Scientist: The target is ACP phosphodiesterase from Xanthomonadaceae: MNYLAHLHLAAPDPEAMLGALLGDFVFGLAALADYSAVERREILVHRRIDRYTDDHPVVTGARALFAPGLRRYAGIALDVYYDHLLARSWERHSHEPLDHFTARFYQHLLAQRARLPGRLQDLAPRIAAHDWLGSYRQRGNVDLAVTRIATRLSRNGERLVACLDDLRRHEKAIDAGFEAFFPQLQAYTVQARASLVEAGAGS

The starting minibinder is: MLTKEELLEEFADYPGGDYDPESAALEVAFMINLADEVRSEFSGLLSENGVSIDELLSIFFDDDEASEDERYERFLELIDRAAR

The two are predicted to dock like this:
């Protein structure tokens, strides 16, 4: 899953939501010591969400719609597209308007900026100023985000860009899959978080 | 210098410790491919222990015809050659 989905699954606590974002920026068990218990838990929940997503039959089926040489990169394109689907139908998933949700998170993100990992510390003002999370409501911003990610790959960025054609070709099937998948991910996330809270309480 | 087992533990632990060994190796390879911070930090660890980053990325990203099992076998061989 990408940024917006991870924030949604950790809401409403802004500390938990920041932990969910940190899962893409904080790596290794030693680095977890720098974060609060809530943030550490949500970093680990983030990684369980990503594993559950990558292994889910709906998601593996969606990757199989892509050309064989592109399937390894399709997960990245799908994660961005799933944030678009979540943003597009946001009112079905939250009582809080998307613009209130994102603004509230950006306030917390910027308040914590000085202690964020270096790349996220540099990104945080841009994330807030450009409303990166809310921008996924626009379908065209999927293509822009995937292309931007592709420039960061050291290997085969052109294959990630090529995923955009297969994504567009199969949108109807992928949309239907997301409708079935996302409630299952929400239920899994509740269970995964509860398991980590119990393990943390025992340490 | 880390042993083979210690190097494999670093791969398993780096993405959060919930991955099986094959999934962890792939996830770390994606993290290195995508993120400059991970390339700096984890690449330093790997290089100090004789693990070629270019070979690691080639195993996971440069041979479209390899199966996931073949990629993981090559990954284990890479780690074994590096370990002392």
């Amino acid at each position: 899953m990408n940024y917006l989905a991870h924030l949604h699954l950790a809401a409403p606590d802004p500390e938990a939501m920041l932990g969910a974002l940190l899962g893409d920026f904080v790596f290794g068990l030693a680095a977890l010591a720098d974060y609060s218990a809530v943030e550490r838990r949500e970093i680990l929940v983030h990684r369980r969400i990503d594993r559950y997503t990558d292994d889910h039959p709906v998601v593996t089926g969606a990757r199989a719609l892509f050309a064989p040489g592109l399937r390894r990169y399709a997960g990245i394109a799908l994660d961005v597209y799933y944030d678009h689907l979540l943003a597009r139908s946001w009112e079905r998933h939250s009582h809080e308007p998307l613009d209130h949700f994102t603004a509230r998170f950006y306030q917390h993100l910027l308040a914590q900026r000085a202690r964020l990992p270096g790349r996220l510390q540099d990104l945080a003002p841009r994330i807030a100023a450009h409303d990166w999370l809310g921008s996924y409501r626009q379908r065209g911003n999927v293509d822009l985000a995937v292309t931007r990610i592709a420039t960061r790959l050291s290997r085969n960025g052109e294959r990630l860009v090529a995923c955009l054609d297969d994504l567009r070709r199969h949108e109807k099937a992928i949309d239907a899959g997301f409708e079935a998948f996302f409630p299952q991910l929400q239920a899994y996330t509740v269970q995964a978080r509860a398991s980590l809270v119990e393990a943390g309480a025992g340490s | 210098m880390l042993t083979k087992e210690e190097l494999l533990e670093e791969f398993a632990d780096y993405p959060g410790g919930d991955y099986d060994p094959e999934s962890a190796a792939l996830e770390v390879a994606f993290m290195i491919n995508l993120a400059d911070e991970v390339r700096s930090e984890f690449s330093g660890l790997l290089s100090e222990n004789g693990v070629s980053i270019d070979e690691l990325l080639s195993i996971f990203f440069d041979d479209d015809e390899a199966s996931e099992d073949e990629r993981y076998e090559r990954f284990l061989e890479l780690i074994d050659r590096a370990a002392r």

Colleague: All structures and binding effects here are computed, not measured.

Scientist: Does D13L+F60K make this binder stickier to the target?

Colleague: No, it is predicted to be far less sticky. Binder D13 rests against target L29, and the backbone of binder F60 hydrogen-bonds to target R72. The mutant has no reliable docked position, so neither mutation can be singled out.

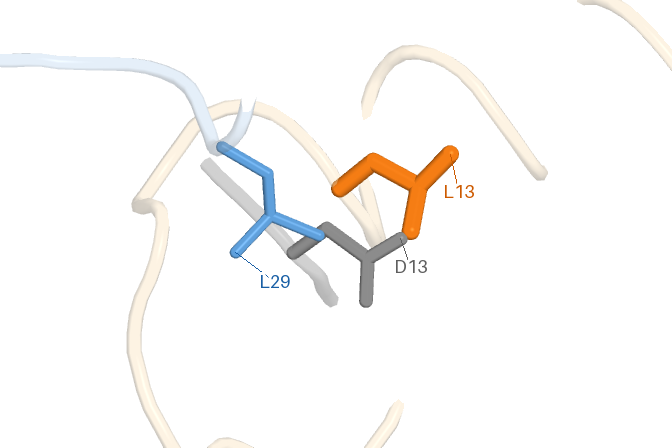
D13L beside target L29, with the old side chain gray, the new one orange and target residues blue. Dashes in these pictures mark polar contacts in a single prediction; the text goes by what most predictions agree on, which may be fewer bonds.

Scientist: What is the expected effect of R71K?

Colleague: It is expected to diminish binding. Binder R71 lies against target R72 despite their like charges. Lysine keeps the repulsion but loses the packing, and binder F60's hydrogen bond to R72 goes too.

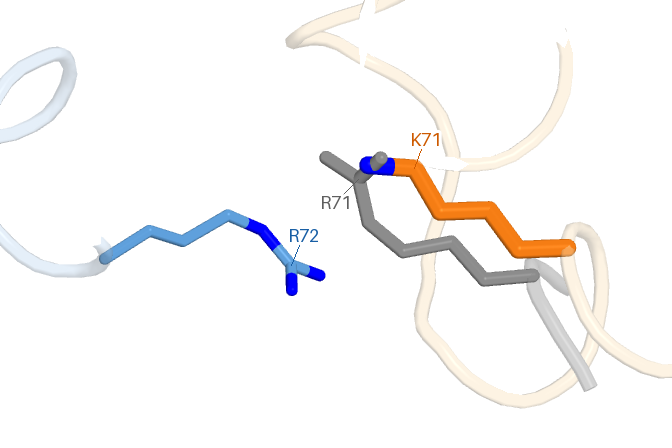
R71K beside target R72.

Scientist: How would you classify Y19E?

Colleague: Strongly affinity-reducing, by prediction. The binder's loop residue Y19 packs against target R51. Glutamate offers a complementary charge, yet no dependable pose emerges, suggesting that this position needs nonpolar surface.

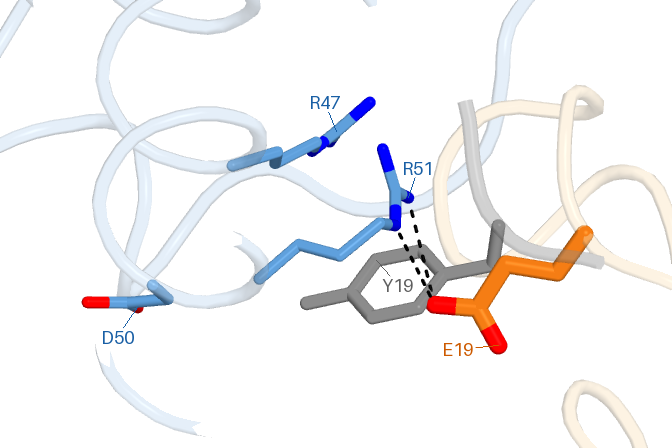
Y19E with target R47, D50 and R51.

Scientist: Before I order E37M, does it hurt binding?

Colleague: Yes, predicted binding suffers badly. Binder E37, in helix 3, only grazes target R119, and with methionine the docking becomes uncertain. So faint a contact doesn't explain the loss.

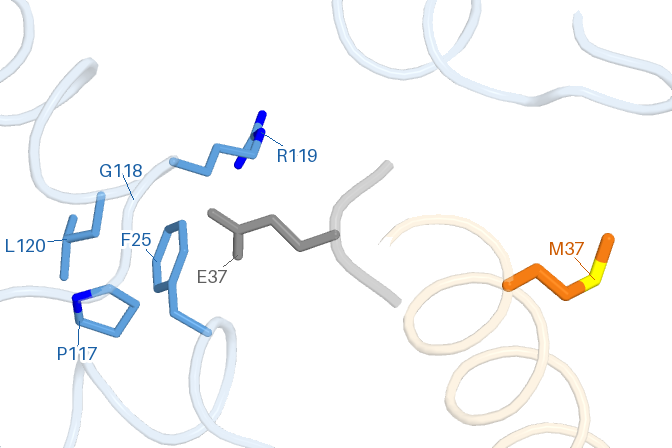
E37M overlaid on the earlier design's pose, near target F25 and R119.

Scientist: Is the binder improved by F30W?

Colleague: It appears so in the predictions, and this mutant becomes the incumbent. Binder F30, in helix 2, sits against target R72 and I76. Tryptophan keeps both and reaches Y73, so its larger ring probably fills this patch better. Binder A35 and E37 also settle against target F27.

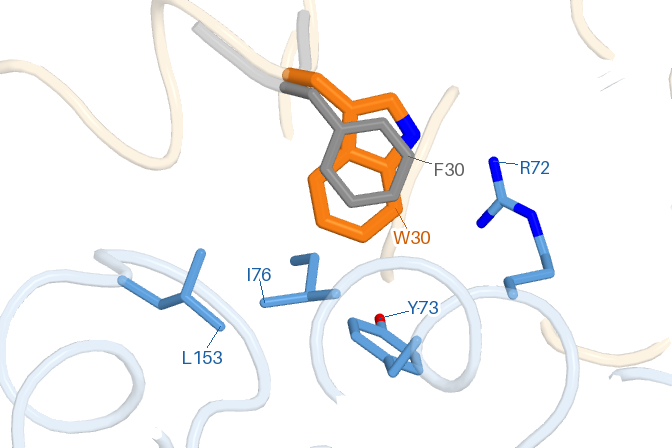
F30W among target R72, Y73, I76 and L153.

Scientist: Does Y14F+N33D help or hurt?

Colleague: It hurts predicted binding. At binder position 14, phenylalanine still covers target F27 and G28. Binder N33 hydrogen-bonds to the backbone of target S154 and R155, whereas aspartate lets go of R155. Its side chain cannot donate hydrogen bonds as the amide does, a plausible cause, though the mutations aren't separated.

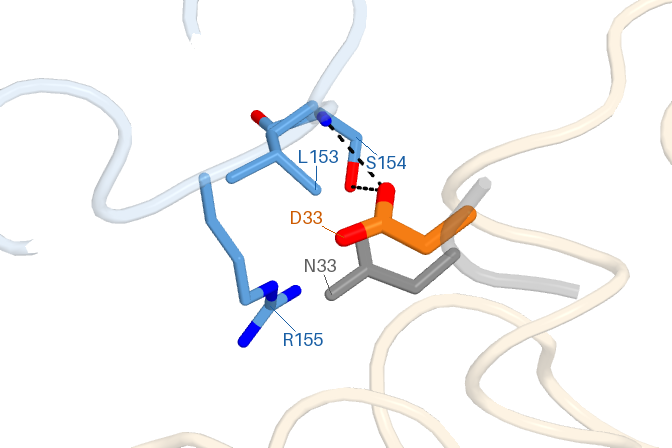
N33D beside target L153, S154 and R155.

Scientist: Does L57S make the binder stickier?

Colleague: No, much less sticky, as modelled. Binder L57, in helix 4, leans on target R155. Serine still touches it, but binder N33's packing and D54's salt bridge with R155 disappear. Leucine may hold that arginine in place for its other partners.

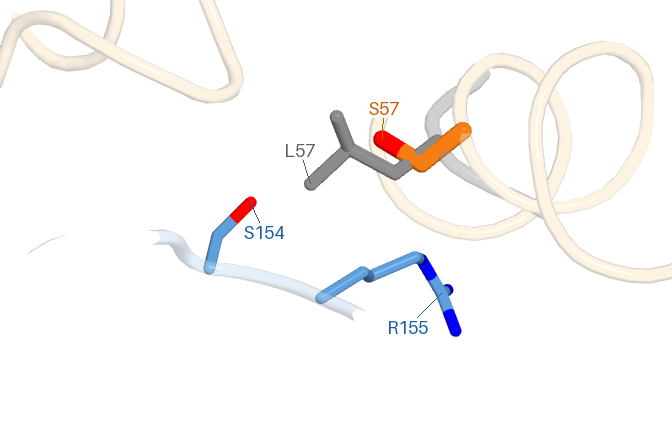
L57S with target S154 and R155.

Scientist: What should I expect from V38F+S58R?

Colleague: Binding is expected to weaken. Binder position 38 meets target F27 with either side chain, and position 58 merely brushes target R155 either way. Binder A35 and E37 lose contact with F27, so the phenylalanine may crowd that site, though the added positive charge could also matter.

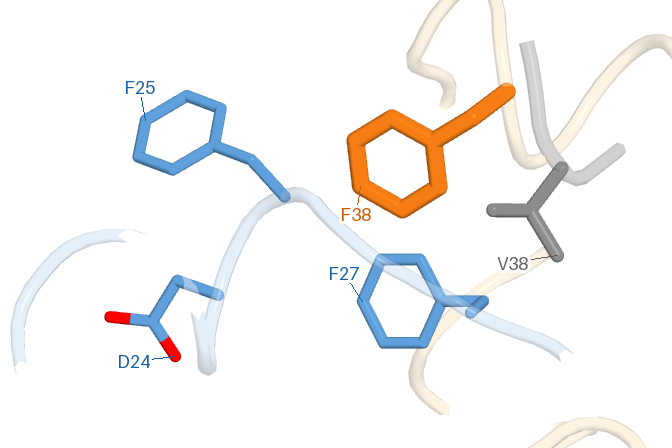
V38F near target D24, F25 and F27, with the old binder overlaid on the new pose.

Scientist: Is D62A affinity-enhancing, affinity-reducing or neutral?

Colleague: Neutral, by prediction, so the incumbent stays. Binder D62 packs and forms a salt bridge with target R155, while alanine makes no lasting contact. That bridge seems dispensable, perhaps because binder D54 also pairs with R155.

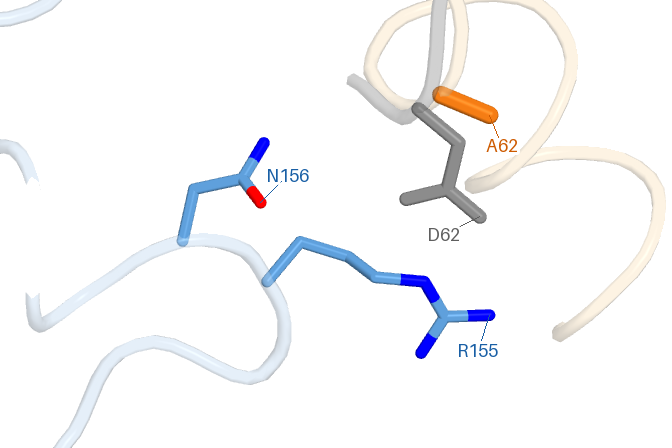
D62A near target R155 and N156.

Scientist: Before G17F+F60E goes on the order sheet, does it hurt?

Colleague: Yes, computed binding suffers greatly. Binder G17 has no steady partner, and phenylalanine there only skims target R47. Binder E60 keeps the backbone hydrogen bond to target R72 and adds a salt bridge. Losing the flexible glycine or the aromatic ring may outweigh that gain.

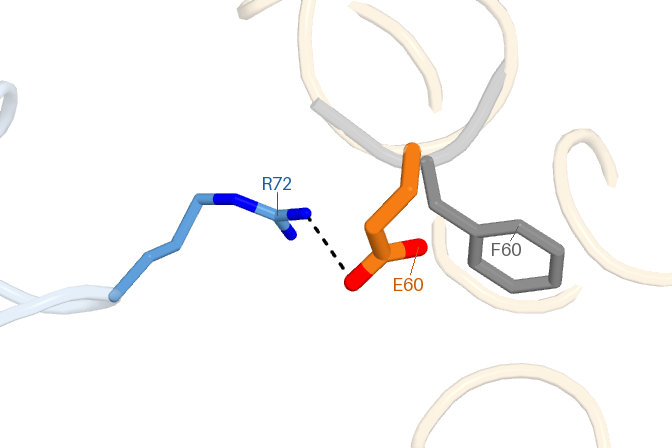
F60E beside target R72.

Scientist: Does M31L+R71D improve the binder?

Colleague: It appears not; predicted binding is about unchanged, and neither mutation is kept. Leucine at binder position 31 packs against target F27, as methionine does. Binder D71 turns repulsion from target R72 into a salt bridge, but binder D54 and F61 lose contacts with target R155, possibly cancelling the benefit.

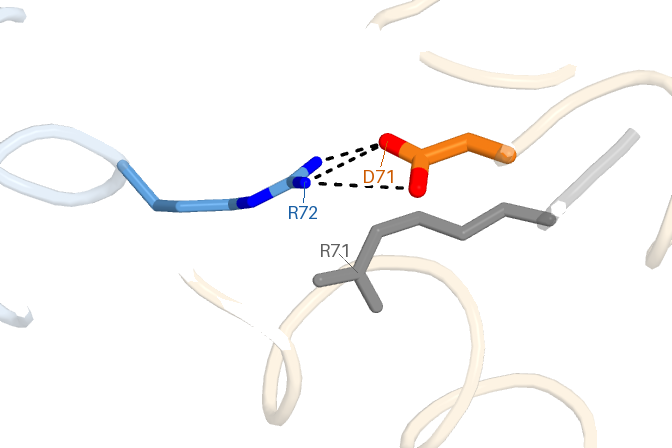
R71D beside target R72.

Scientist: Will P15A+Y19V help or hurt?

Colleague: It helps, in the model, and both mutations join the incumbent. The backbone hydrogen bond from binder position 15 moves from target R47 to R51. Binder V19 preserves nonpolar packing on R51, and binder E27 replaces D20 as its salt-bridge partner. The smaller residues may let this region reseat, but neither earns credit alone.

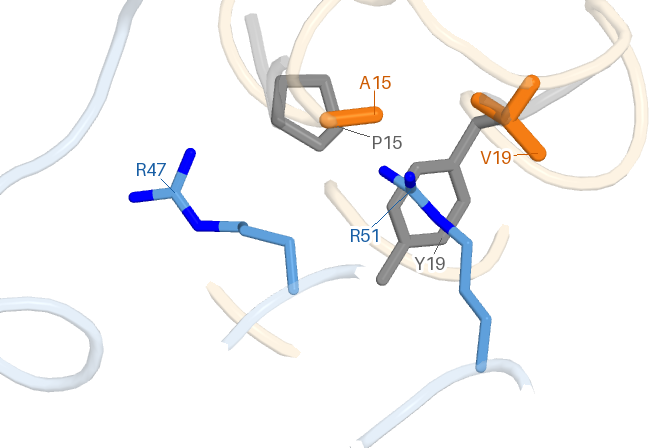
P15A+Y19V with target R47 and R51.

Scientist: Is the binder stickier with F60A?

Colleague: No, it is predicted to be far less sticky. The backbone hydrogen bond to target R72 survives, yet distant contacts vanish, including binder A15's with target R51. Every mutant lacking F60 fares poorly, so I infer that its ring supports the binder's own shape.

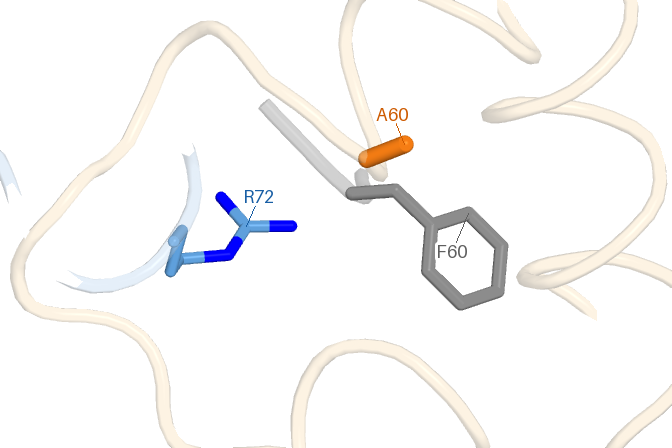
F60A beside target R72.

Scientist: Briefly, what is L57W expected to do?

Colleague: It should diminish binding sharply, according to the predictions. Binder L57 contacts target R155, and tryptophan extends to S154 as well, but binder N33 loses its packing on R155. With serine also unfavorable, the site seems to need a hydrophobic side chain of leucine's size.

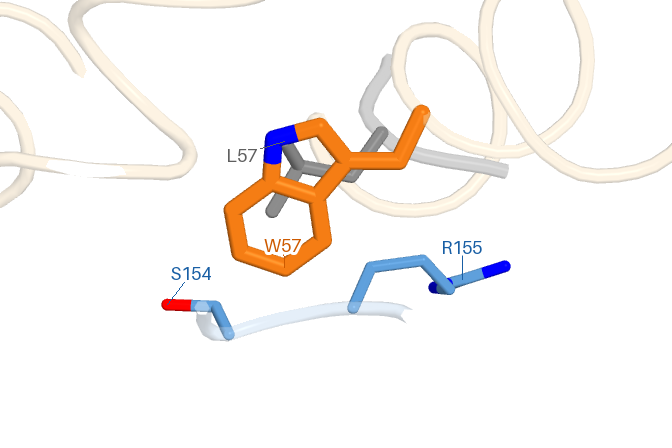
L57W with target S154 and R155.

Scientist: How does A35N classify?

Colleague: As neutral for predicted affinity, so alanine stays. In this binder loop, asparagine retains alanine's contact with target F27 and adds a hydrogen bond to target R152. Binder R39 loses its bond to target S154, which may even things out.

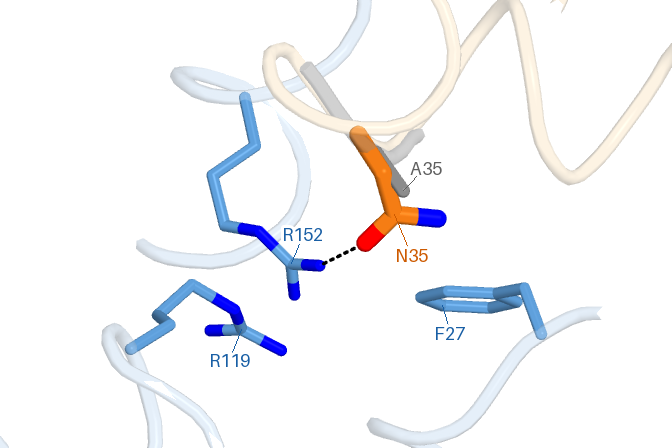
A35N among target F27, R119 and R152.

Scientist: Before I order G17I+D64N, does it harm binding?

Colleague: Yes, modelled binding suffers heavily. Binder G17 barely reaches target L29; isoleucine packs against target L44 instead, while binder A15 loses its bond to target R51. Binder D64's salt bridge with target R159 becomes an uncharged hydrogen bond. Either mutation could be responsible.

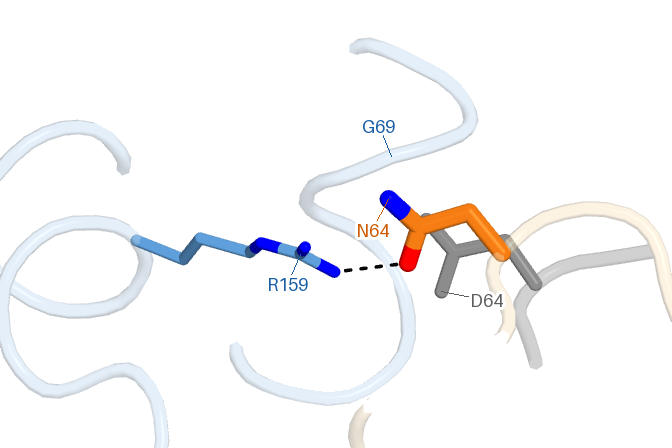
D64N near target G69 and R159.

Scientist: Is the binder improved by S23R+A35E?

Colleague: It appears so computationally, and this becomes the incumbent. Binder S23 has no steady contact, but arginine forms a salt bridge with target D55 and lies along target R51 despite the like charge. Binder E35 keeps alanine's packing on target F27 and forms salt bridges with R119 and R152. Charge pairing probably helps, though each mutation's share is unknown.

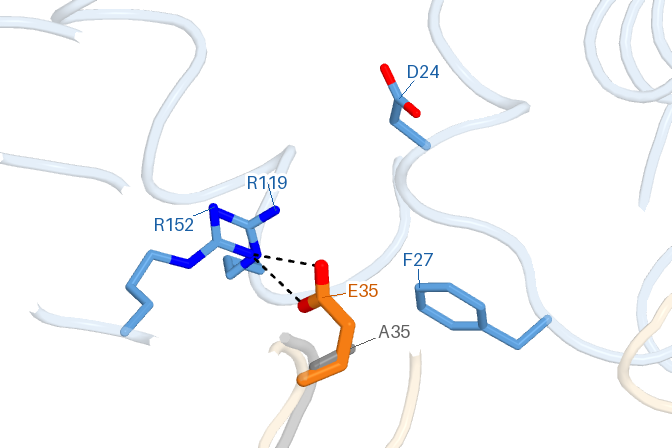
A35E among target D24, F27, R119 and R152.

Scientist: Which design is best overall?

Colleague: The one carrying P15A+Y19V+S23R+F30W+A35E, predicted to bind far better than the start, with a confidently modelled interface: MLTKEELLEEFADYAGGDVDPERAALEVAWMINLEDEVRSEFSGLLSENGVSIDELLSIFFDDDEASEDERYERFLELIDRAAR

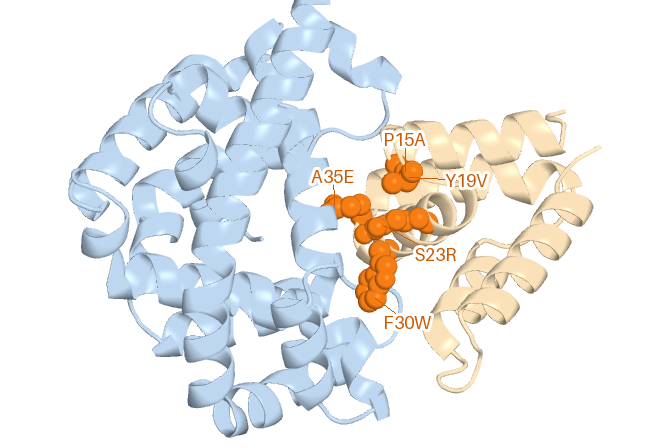
The final complex, with the target pale blue, the binder pale orange and side chains that differ from the start as orange spheres.

Scientist: What does this target want from a binder?

Colleague: The predictions favor close packing against an arginine-rich surface, supported by well-placed charges. On the binder, that means a large aromatic at 30 for target R72, Y73 and I76, and a nonpolar residue at 19 for target R51. Binder L57 and N33 hold the target's loop around R155, while Y14, M31 and V38 surround target F27. Binder R23 and E35 are favored as a pair, facing target D55 and target R119 and R152 respectively.

The predictions argue against removing binder F60, making position 57 much smaller or larger, and introducing Y19E, E37M or R71K. Bulk at 17 or 38 and removing the charge at 64 are suspect, though seen only alongside other mutations. A salt bridge alone promises little: binder D62's is expendable, and mutants adding one at 60 or 71 show no predicted gain.